Interviewer: The target is a bacterial secondary thiamine-phosphate synthase enzyme: MEPMLFKTHGKREILDITDSIQKRLSSRAAGSGICFLNVLHTTAALTTADLDPGTDLDMLDAFEAMVPHLHYRHPHNPEHVPDHILSALIGTAVTIPCSQGQLVLGTWQRIILVELDGPRTRQVVCNFLPLPD

The starting minibinder is: NESEELEKRFKRLLKRAFDIIVKYNSQQAVALFVDIHEWYEKLKNGEGSPEEIKKALDELERIFDKLFGDV

Predicted complex (target, then binder):
Amino acid sequence: MEPMLFKTHGKREILDITDSIQKRLSSRAAGSGICFLNVLHTTAALTTADLDPGTDLDMLDAFEAMVPHLHYRHPHNPEHVPDHILSALIGTAVTIPCSQGQLVLGTWQRIILVELDGPRTRQVVCNFLPLPD
Amino acid sequence: NESEELEKRFKRLLKRAFDIIVKYNSQQAVALFVDIHEWYEKLKNGEGSPEEIKKALDELERIFDKLFGDV
């Protein structure tokens, strides 16, 4: 399937992509099945989270604090190694059931794209495996 | 006919796996759903022999029942 494109506008940013994913599934008349999401980058991540006001900023602060200040050996851009580490720790793939056209999410649960090295255009693949009728 | 019976069995197994995924968020059920779906597509596309597809379905049902037989 053709990737979805999301523009980010800051160095570190959290985007709620839930409605975009739902719209993609609706535009394809998706019924029931499993939605597989994958971000195609090593400096971005994909997960689900609550996004009450300020929670996104708290999460970004926490992510920054989680990566140790080490002497990184990566020969190209060692200053960006923390971005790759966070991408690996958070993950780049999410699997969400879709029931009768609607993503099965908790009341406060959003699908979030985590930008770790922006601003950029990020590719998210949305694959749907249908439950046959 | 045999193809219609296999299709009914695949659909039933996919529905069972889907219900477990929705109810329990089981990653094992997700992985199995993917495998079942791939063989179901082979049946629909006329790929492989009926014997090969039936053998795969028998194995997938056995694995499913082993993992989720009490659910």
């Amino acid at each position: 399937m053709e990737p979805m494109l999301f523009k980010t506008h800051g160095k570190r940013e959290i985007l709620d992509i839930t409605d975009s994913i739902q719209k993609r599934l609706s535009s394809r008349a998706a019924g029931s099945g499993i939605c597989f999401l994958n971000v195609l980058h090593t400096t971005a991540a994909l997960t689900t989270a609550d996004l009450d006001p300020g929670t996104d900023l708290d999460m970004l602060d926490a992510f920054e604090a989680m990566v140790p200040h080490l002497h990184y050996r990566h020969p190209h851009n060692p200053e960006h190694v923390p971005d790759h580490i966070l991408s690996a720790l958070i993950g780049t793939a999410v699997t969400i059931p879709c029931s009768q056209g609607q993503l099965v999410l908790g009341t406060w649960q959003r699908i979030i794209l985590v930008e770790l090295d922006g601003p950029r255009t990020r590719q998210v693949v949305c694959n749907f495996l249908p439950l046959p009728d | 006919n045999e193809s219609e019976e296999l299709e009914k069995r695949f659909k039933r197994l996919l529905k069972r796996a889907f219900d477990i995924i929705v109810k329990y968020n089981s990653q094992q059920a997700v992985a199995l759903f993917v495998d079942i779906h791939e063989w179901y597509e082979k049946l629909k596309n006329g790929e492989g022999s009926p014997e090969e597809i039936k053998k795969a379905l028998d194995e997938l049902e056995r694995i499913f029942d082993k993992l989720f037989g009490d659910v």

Designer: All structures and binding effects here are inferred by computation rather than measured.

Interviewer: The first round is p.Val22Lys in the binder. Weaker or stronger?

Designer: Neither, by prediction. Val22 in helix 1 rests against target Pro97, whereas lysine reaches target Val104. One contact may make up for the other, and the starting sequence remains the working design.

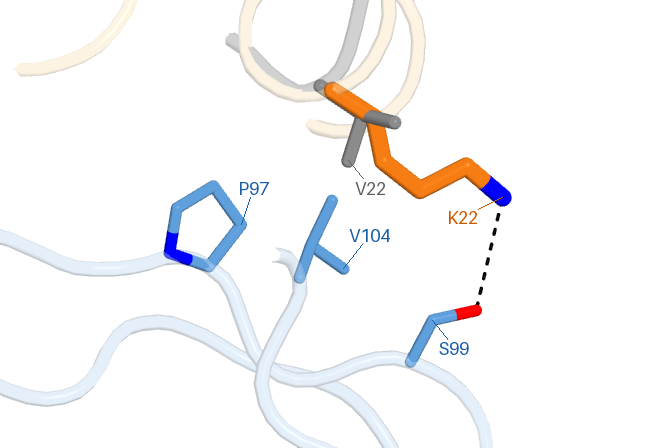
Close-up of p.Val22Lys, with the old side chain gray, the new one orange, and target Pro97, Ser99 and Val104 blue. Each close-up shows one of several predicted models, with close polar atoms joined by dashes; a bond that most other predictions lack is treated as absent in the text.

Interviewer: Which binds more tightly, p.Lys55Ala or the working design?

Designer: They are predicted to be equivalent. Neither side chain at this helix 3 position keeps contact with the target, and Lys55 stays.

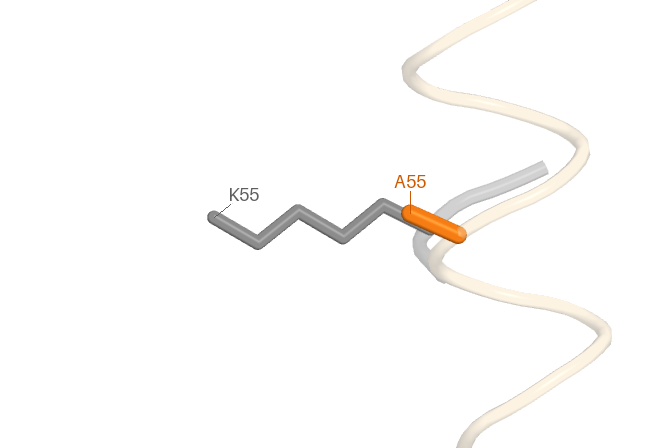
Close-up of p.Lys55Ala, with no target residue near enough to draw.

Interviewer: True or false: p.Phe33Tyr binds less tightly than the working design.

Designer: False; it is predicted to bind more tightly. Phe33 in helix 2 touches target Ile34, Leu129 and Leu131. Tyrosine packs against the first two and hydrogen-bonds to the target backbone at Leu129, Pro130 and Leu131. Its added hydroxyl probably explains the gain, even though binder Val34 loses target Leu129. Tyr33 joins the working design.

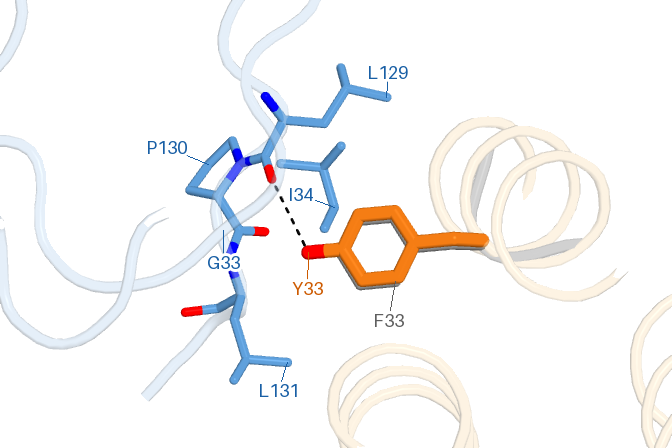
Close-up of p.Phe33Tyr with target Gly33, Ile34, Leu129, Pro130 and Leu131.

Interviewer: Weaker or stronger with p.Leu14Val?

Designer: Weaker in the prediction, so Leu14 stays. This helix 1 leucine meets target Pro132. Valine touches target Leu131 as well, but binder Phe18 loses target Cys98 and Ser99. The shorter, beta-branched side chain may shift how the helix sits.

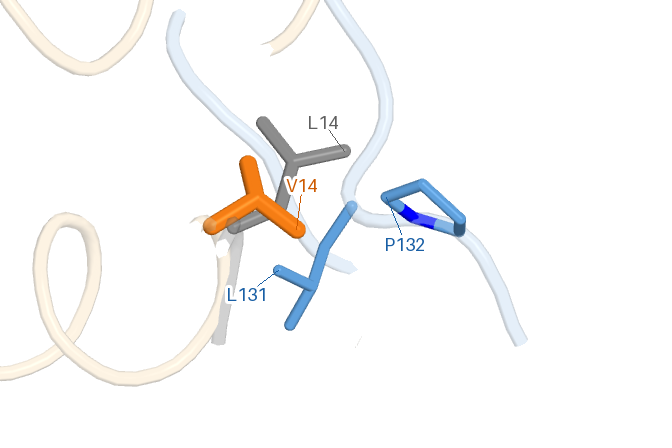
Close-up of p.Leu14Val with target Leu131 and Pro132.

Interviewer: Compare p.Phe18Ser with the working design. Which binds more tightly?

Designer: The working design, by a large predicted margin. From helix 1, Phe18 spans target Ser32, Gly33, Ile34, Cys98, Ser99 and Leu131. With serine, the binder cannot be placed reliably, presumably because a small polar group cannot cover that patch. Phe18 is kept.

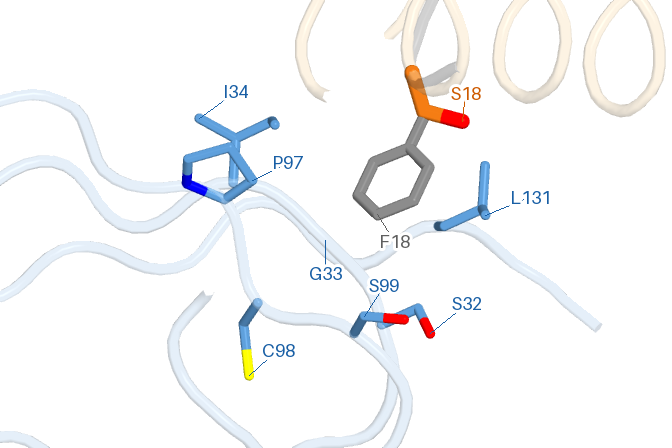
Close-up of p.Phe18Ser laid onto the earlier design's pose, with target residues including Ile34, Cys98 and Leu131.

Interviewer: True or false: p.Ile21Leu loosens binding.

Designer: True, as modelled, so Ile21 remains. This helix 1 residue touches target Ile34. Leucine adds target Pro97, but binder Phe18 loses target Ile34 and Cys98. The different branching seems to disturb the neighbouring ring.

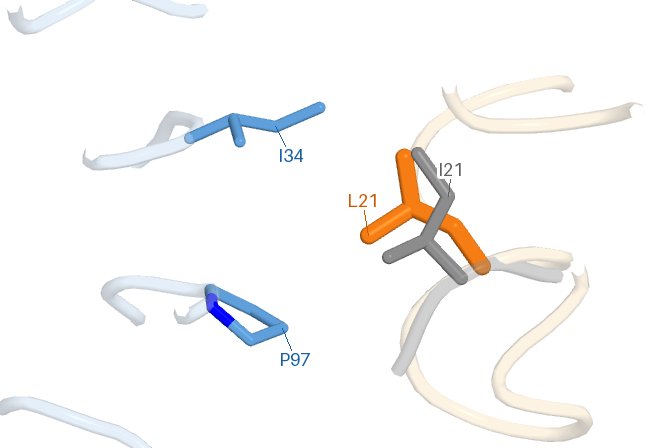
Close-up of p.Ile21Leu with target Ile34 and Pro97.

Interviewer: Is the binder weaker or stronger with p.Lys8Arg?

Designer: Neither, as computed. The substitution preserves a positive charge in helix 1, and neither residue engages the target steadily. Lys8 stays.

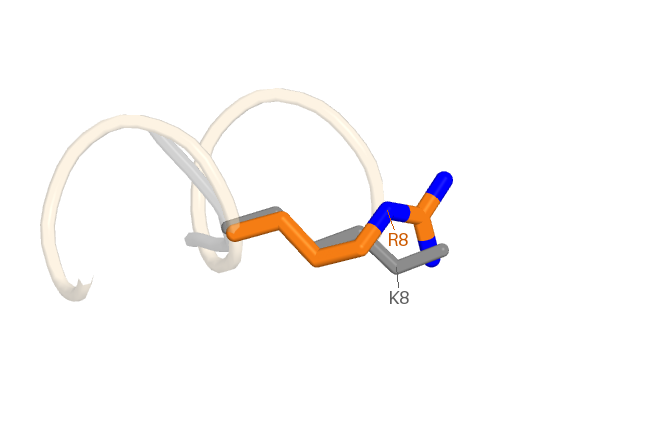
Close-up of p.Lys8Arg, with no target residue close enough to show.

Interviewer: Which holds the target more tightly, p.Tyr33Val or the working design?

Designer: The working design is predicted to be far tighter and is retained. Valine yields no dependable bound arrangement. It likely lacks the reach to replace tyrosine's packing on target Ile34 and Leu129, and its side chain cannot form hydrogen bonds.

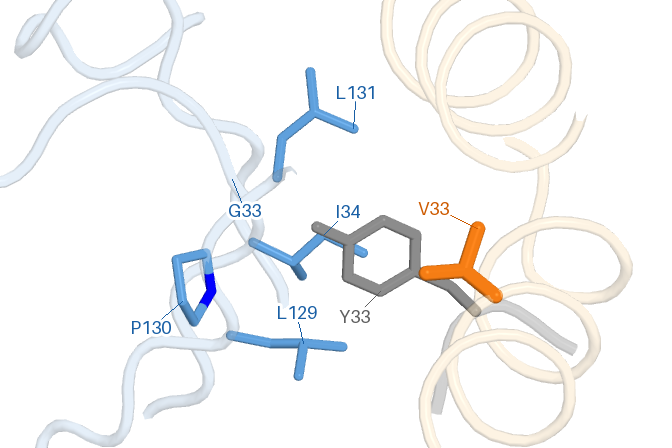
Close-up of p.Tyr33Val with target Gly33, Ile34, Leu129, Pro130 and Leu131.

Interviewer: True or false: p.Lys15Arg binds less tightly.

Designer: False; predicted binding is roughly equal. Both long, positive side chains lie against target Leu131 from helix 1, so they appear interchangeable. The working design keeps lysine.

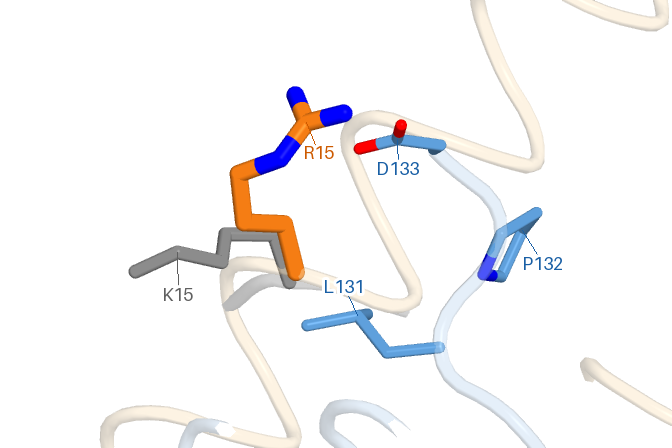
Close-up of p.Lys15Arg with target Leu131, Pro132 and Asp133.

Interviewer: And p.Arg16Lys, weaker or stronger?

Designer: Neither is expected. This helix 1 position keeps its charge and has no lasting target contact before or after. Arg16 remains.

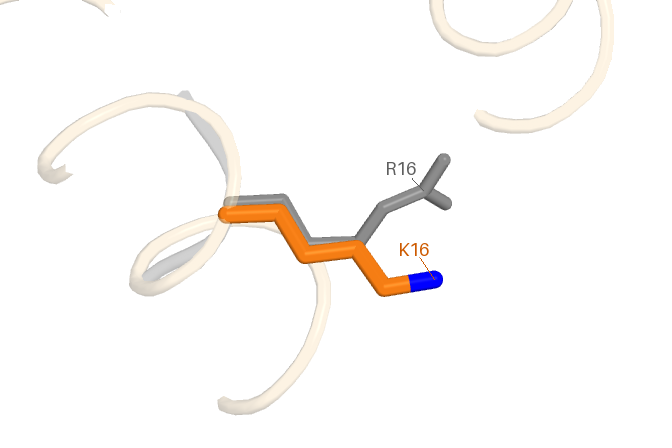
Close-up of p.Arg16Lys, with no target residue within drawing range.

Interviewer: How does p.Phe18Leu compare with the working design?

Designer: The working design has the tighter predicted binding and stands. Leucine retains target Ser32, Gly33 and Leu131 but gives up Ile34, Cys98 and Ser99. Being hydrophobic is apparently not enough to replace a broad, flat ring.

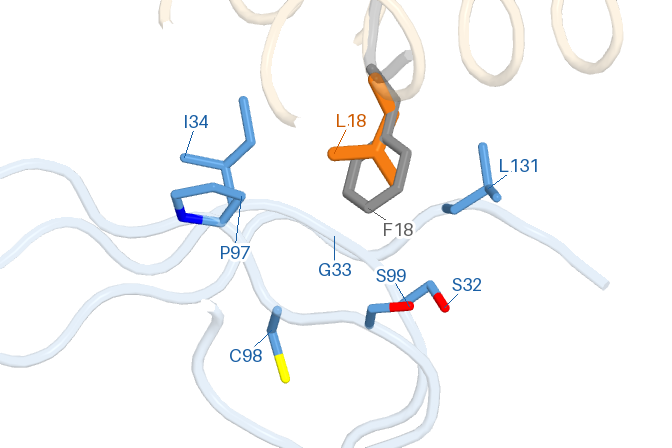
Close-up of p.Phe18Leu with target residues including Ser32, Gly33, Ile34 and Leu131.

Interviewer: True or false: p.Tyr33Gln weakens binding.

Designer: True, and greatly so in the prediction, which settles on no trustworthy placement. Glutamine can form hydrogen bonds, but tyrosine's rigid ring may be needed both to pack and to present a polar group to the target backbone. Tyr33 stays.

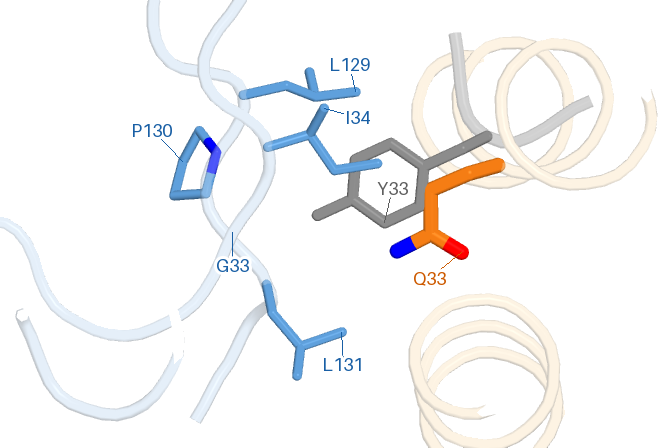
Close-up of p.Tyr33Gln with target Gly33, Ile34, Leu129, Pro130 and Leu131.

Interviewer: Weaker or stronger with p.Tyr33Leu?

Designer: Far weaker by prediction, so it is dropped. The complex is too uncertain to assign new contacts. Since phenylalanine supports an interface here while valine, glutamine and leucine do not, the surface around target Ile34 and Leu129 appears to prefer an aromatic ring.

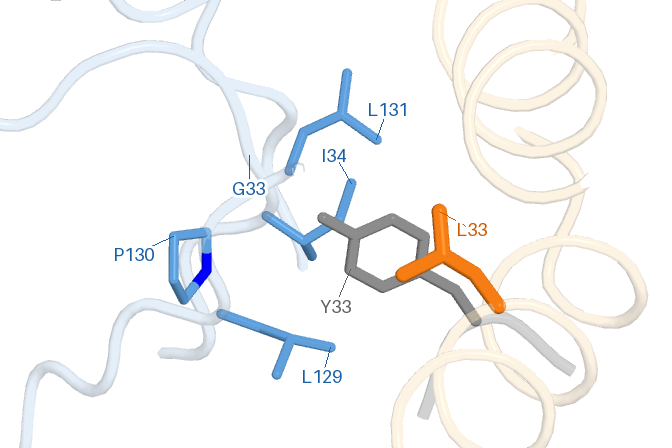
Close-up of p.Tyr33Leu with target Gly33, Ile34, Leu129, Pro130 and Leu131.

Interviewer: This round combines p.Phe18Asn/p.Ile21Tyr. Does it or the working design bind more tightly?

Designer: The working design, as modelled, so neither substitution is kept. Of Phe18's target partners, Asn18 retains only Leu131. Tyr21 keeps target Ile34 and adds Thr95, Ile96 and Pro97, hydrogen-bonding to the Thr95 side chain and the backbone of Thr95 and Ile96. Binder Val34 gains target Leu129, while binder Val30 loses target Thr95. Losing the Phe18 ring may outweigh the gains, but neither substitution appears alone.

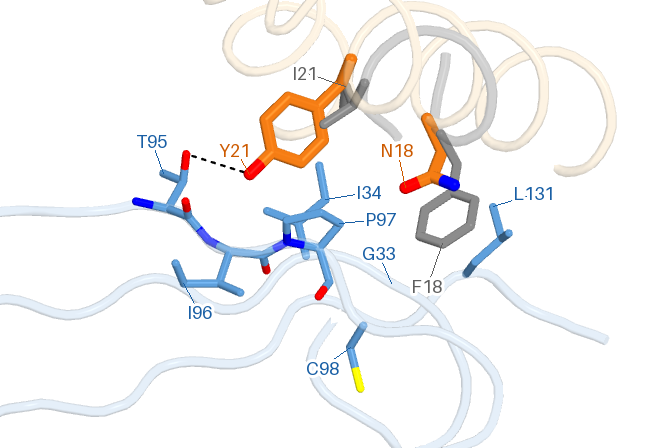
Close-up of p.Phe18Asn/p.Ile21Tyr with target residues including Ile34, Thr95, Ile96, Pro97 and Leu131.

Interviewer: True or false: p.Val30Ile/p.His37Phe binds less tightly.

Designer: False; computed binding is tighter, and both helix 2 substitutions enter the working design. Like valine, Ile30 meets target Phe36 and Thr95. Phe37 keeps histidine's packing on target Leu129 and Pro130 but loses its hydrogen bond to the Pro130 backbone. More nonpolar surface may suit these largely hydrophobic partners, though the credit cannot be divided.

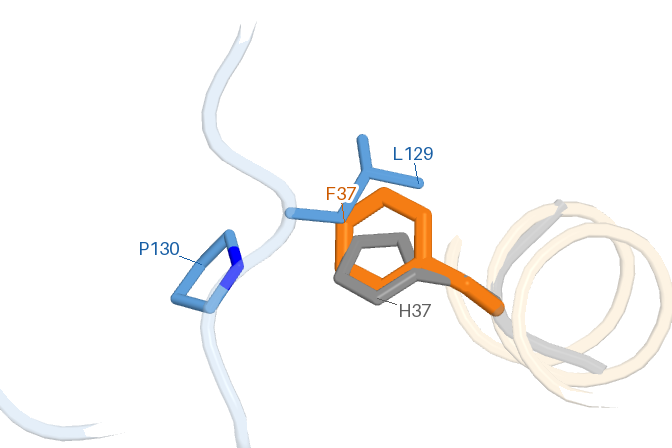
Close-up of p.His37Phe with target Leu129 and Pro130.

Interviewer: Does p.Phe18Val make the binder weaker or stronger?

Designer: Much weaker in the prediction, with no reliable docked position. Valine is probably too short to bridge target Ile34, Cys98 and Leu131 as the ring does. Phe18 remains.

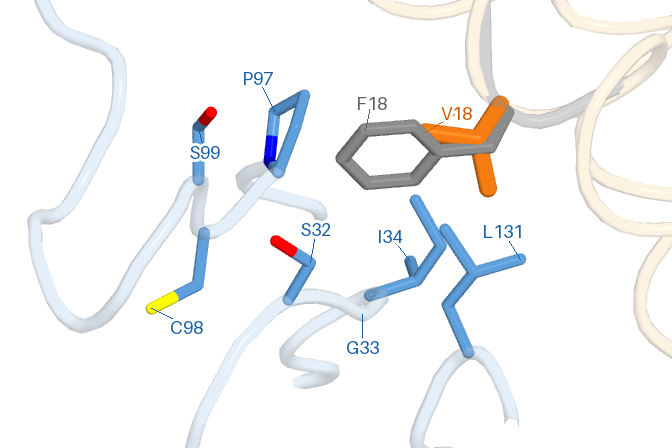
Close-up of p.Phe18Val laid onto the earlier design's pose, with target residues including Ile34, Cys98 and Leu131.

Interviewer: Between p.Lys15Glu and the working design, which binds more tightly?

Designer: The working design is predicted to, so Lys15 stays. Glutamate still touches target Leu131, and binder Val34 gains target Leu129, so contacts do not explain the loss. Given that arginine is tolerated, a negative charge may be unwelcome near target Asp133.

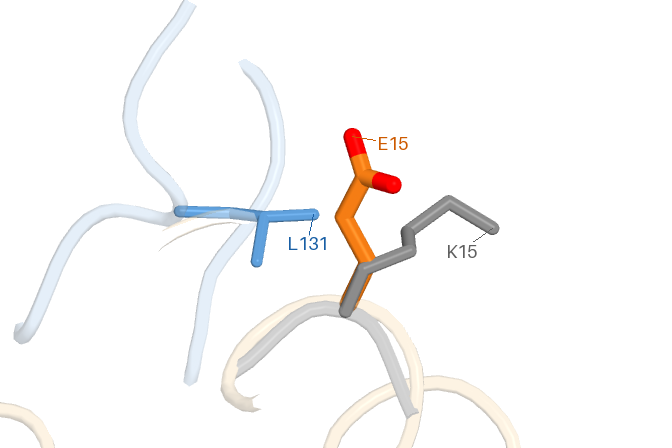
Close-up of p.Lys15Glu with target Leu131.

Interviewer: True or false: p.Asp35Ala binds less tightly.

Designer: False; it is predicted to bind more tightly and is carried forward. Neither residue has a steady target partner, so contacts offer no explanation. Alanine favours helices more than aspartate does and may stabilise helix 2.

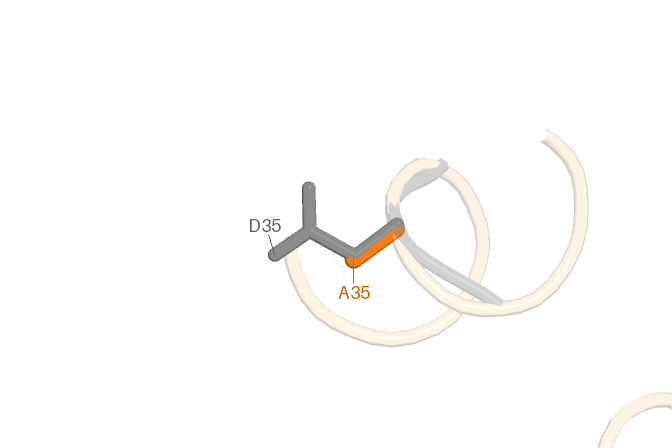
Close-up of p.Asp35Ala, with no target residue near enough to appear.

Interviewer: Which design comes out best overall?

Designer: The one with p.Val30Ile/p.Phe33Tyr/p.Asp35Ala/p.His37Phe. It is predicted to bind far better than the start, with a confidently modelled interface.

Its sequence is: NESEELEKRFKRLLKRAFDIIVKYNSQQAIALYVAIFEWYEKLKNGEGSPEEIKKALDELERIFDKLFGDV

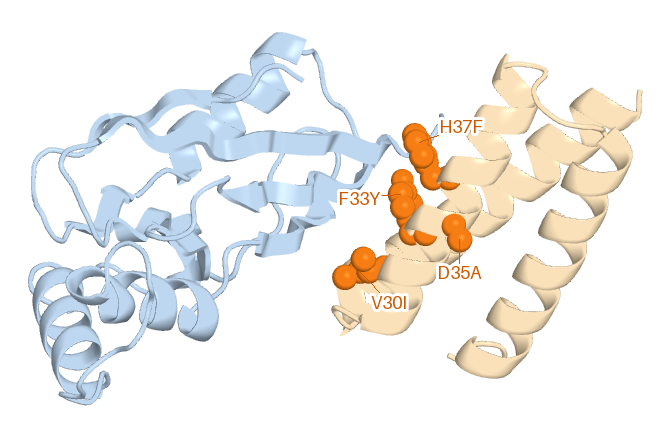
The whole final complex, with the target pale blue, the binder pale orange and side chains that differ from the start as orange spheres.

Interviewer: What does this target want from a binder?

Designer: The predictions favour two aromatic anchors around target Ile34 and Leu131. Binder Phe18 supplies broad packing, while Tyr33 combines packing with hydrogen bonds to the target backbone from Leu129 to Leu131.

Around them, they favour Leu14 against target Pro132 and Ile21 against target Ile34 and Pro97. Binder Ile30 and Phe37 are favoured as a pair, the first on target Phe36 and Thr95 and the second on target Leu129 and Pro130. Binder position 15 does better with lysine or arginine, and position 35 with alanine. The substitutions tried at binder positions 8, 16, 22 and 55 make little predicted difference.

The predictions argue against nonaromatic replacements for either anchor and against glutamate at position 15. They also disfavour valine at 14 and leucine at 21, conservative substitutions that each add a contact of their own while costing Phe18 some of its packing.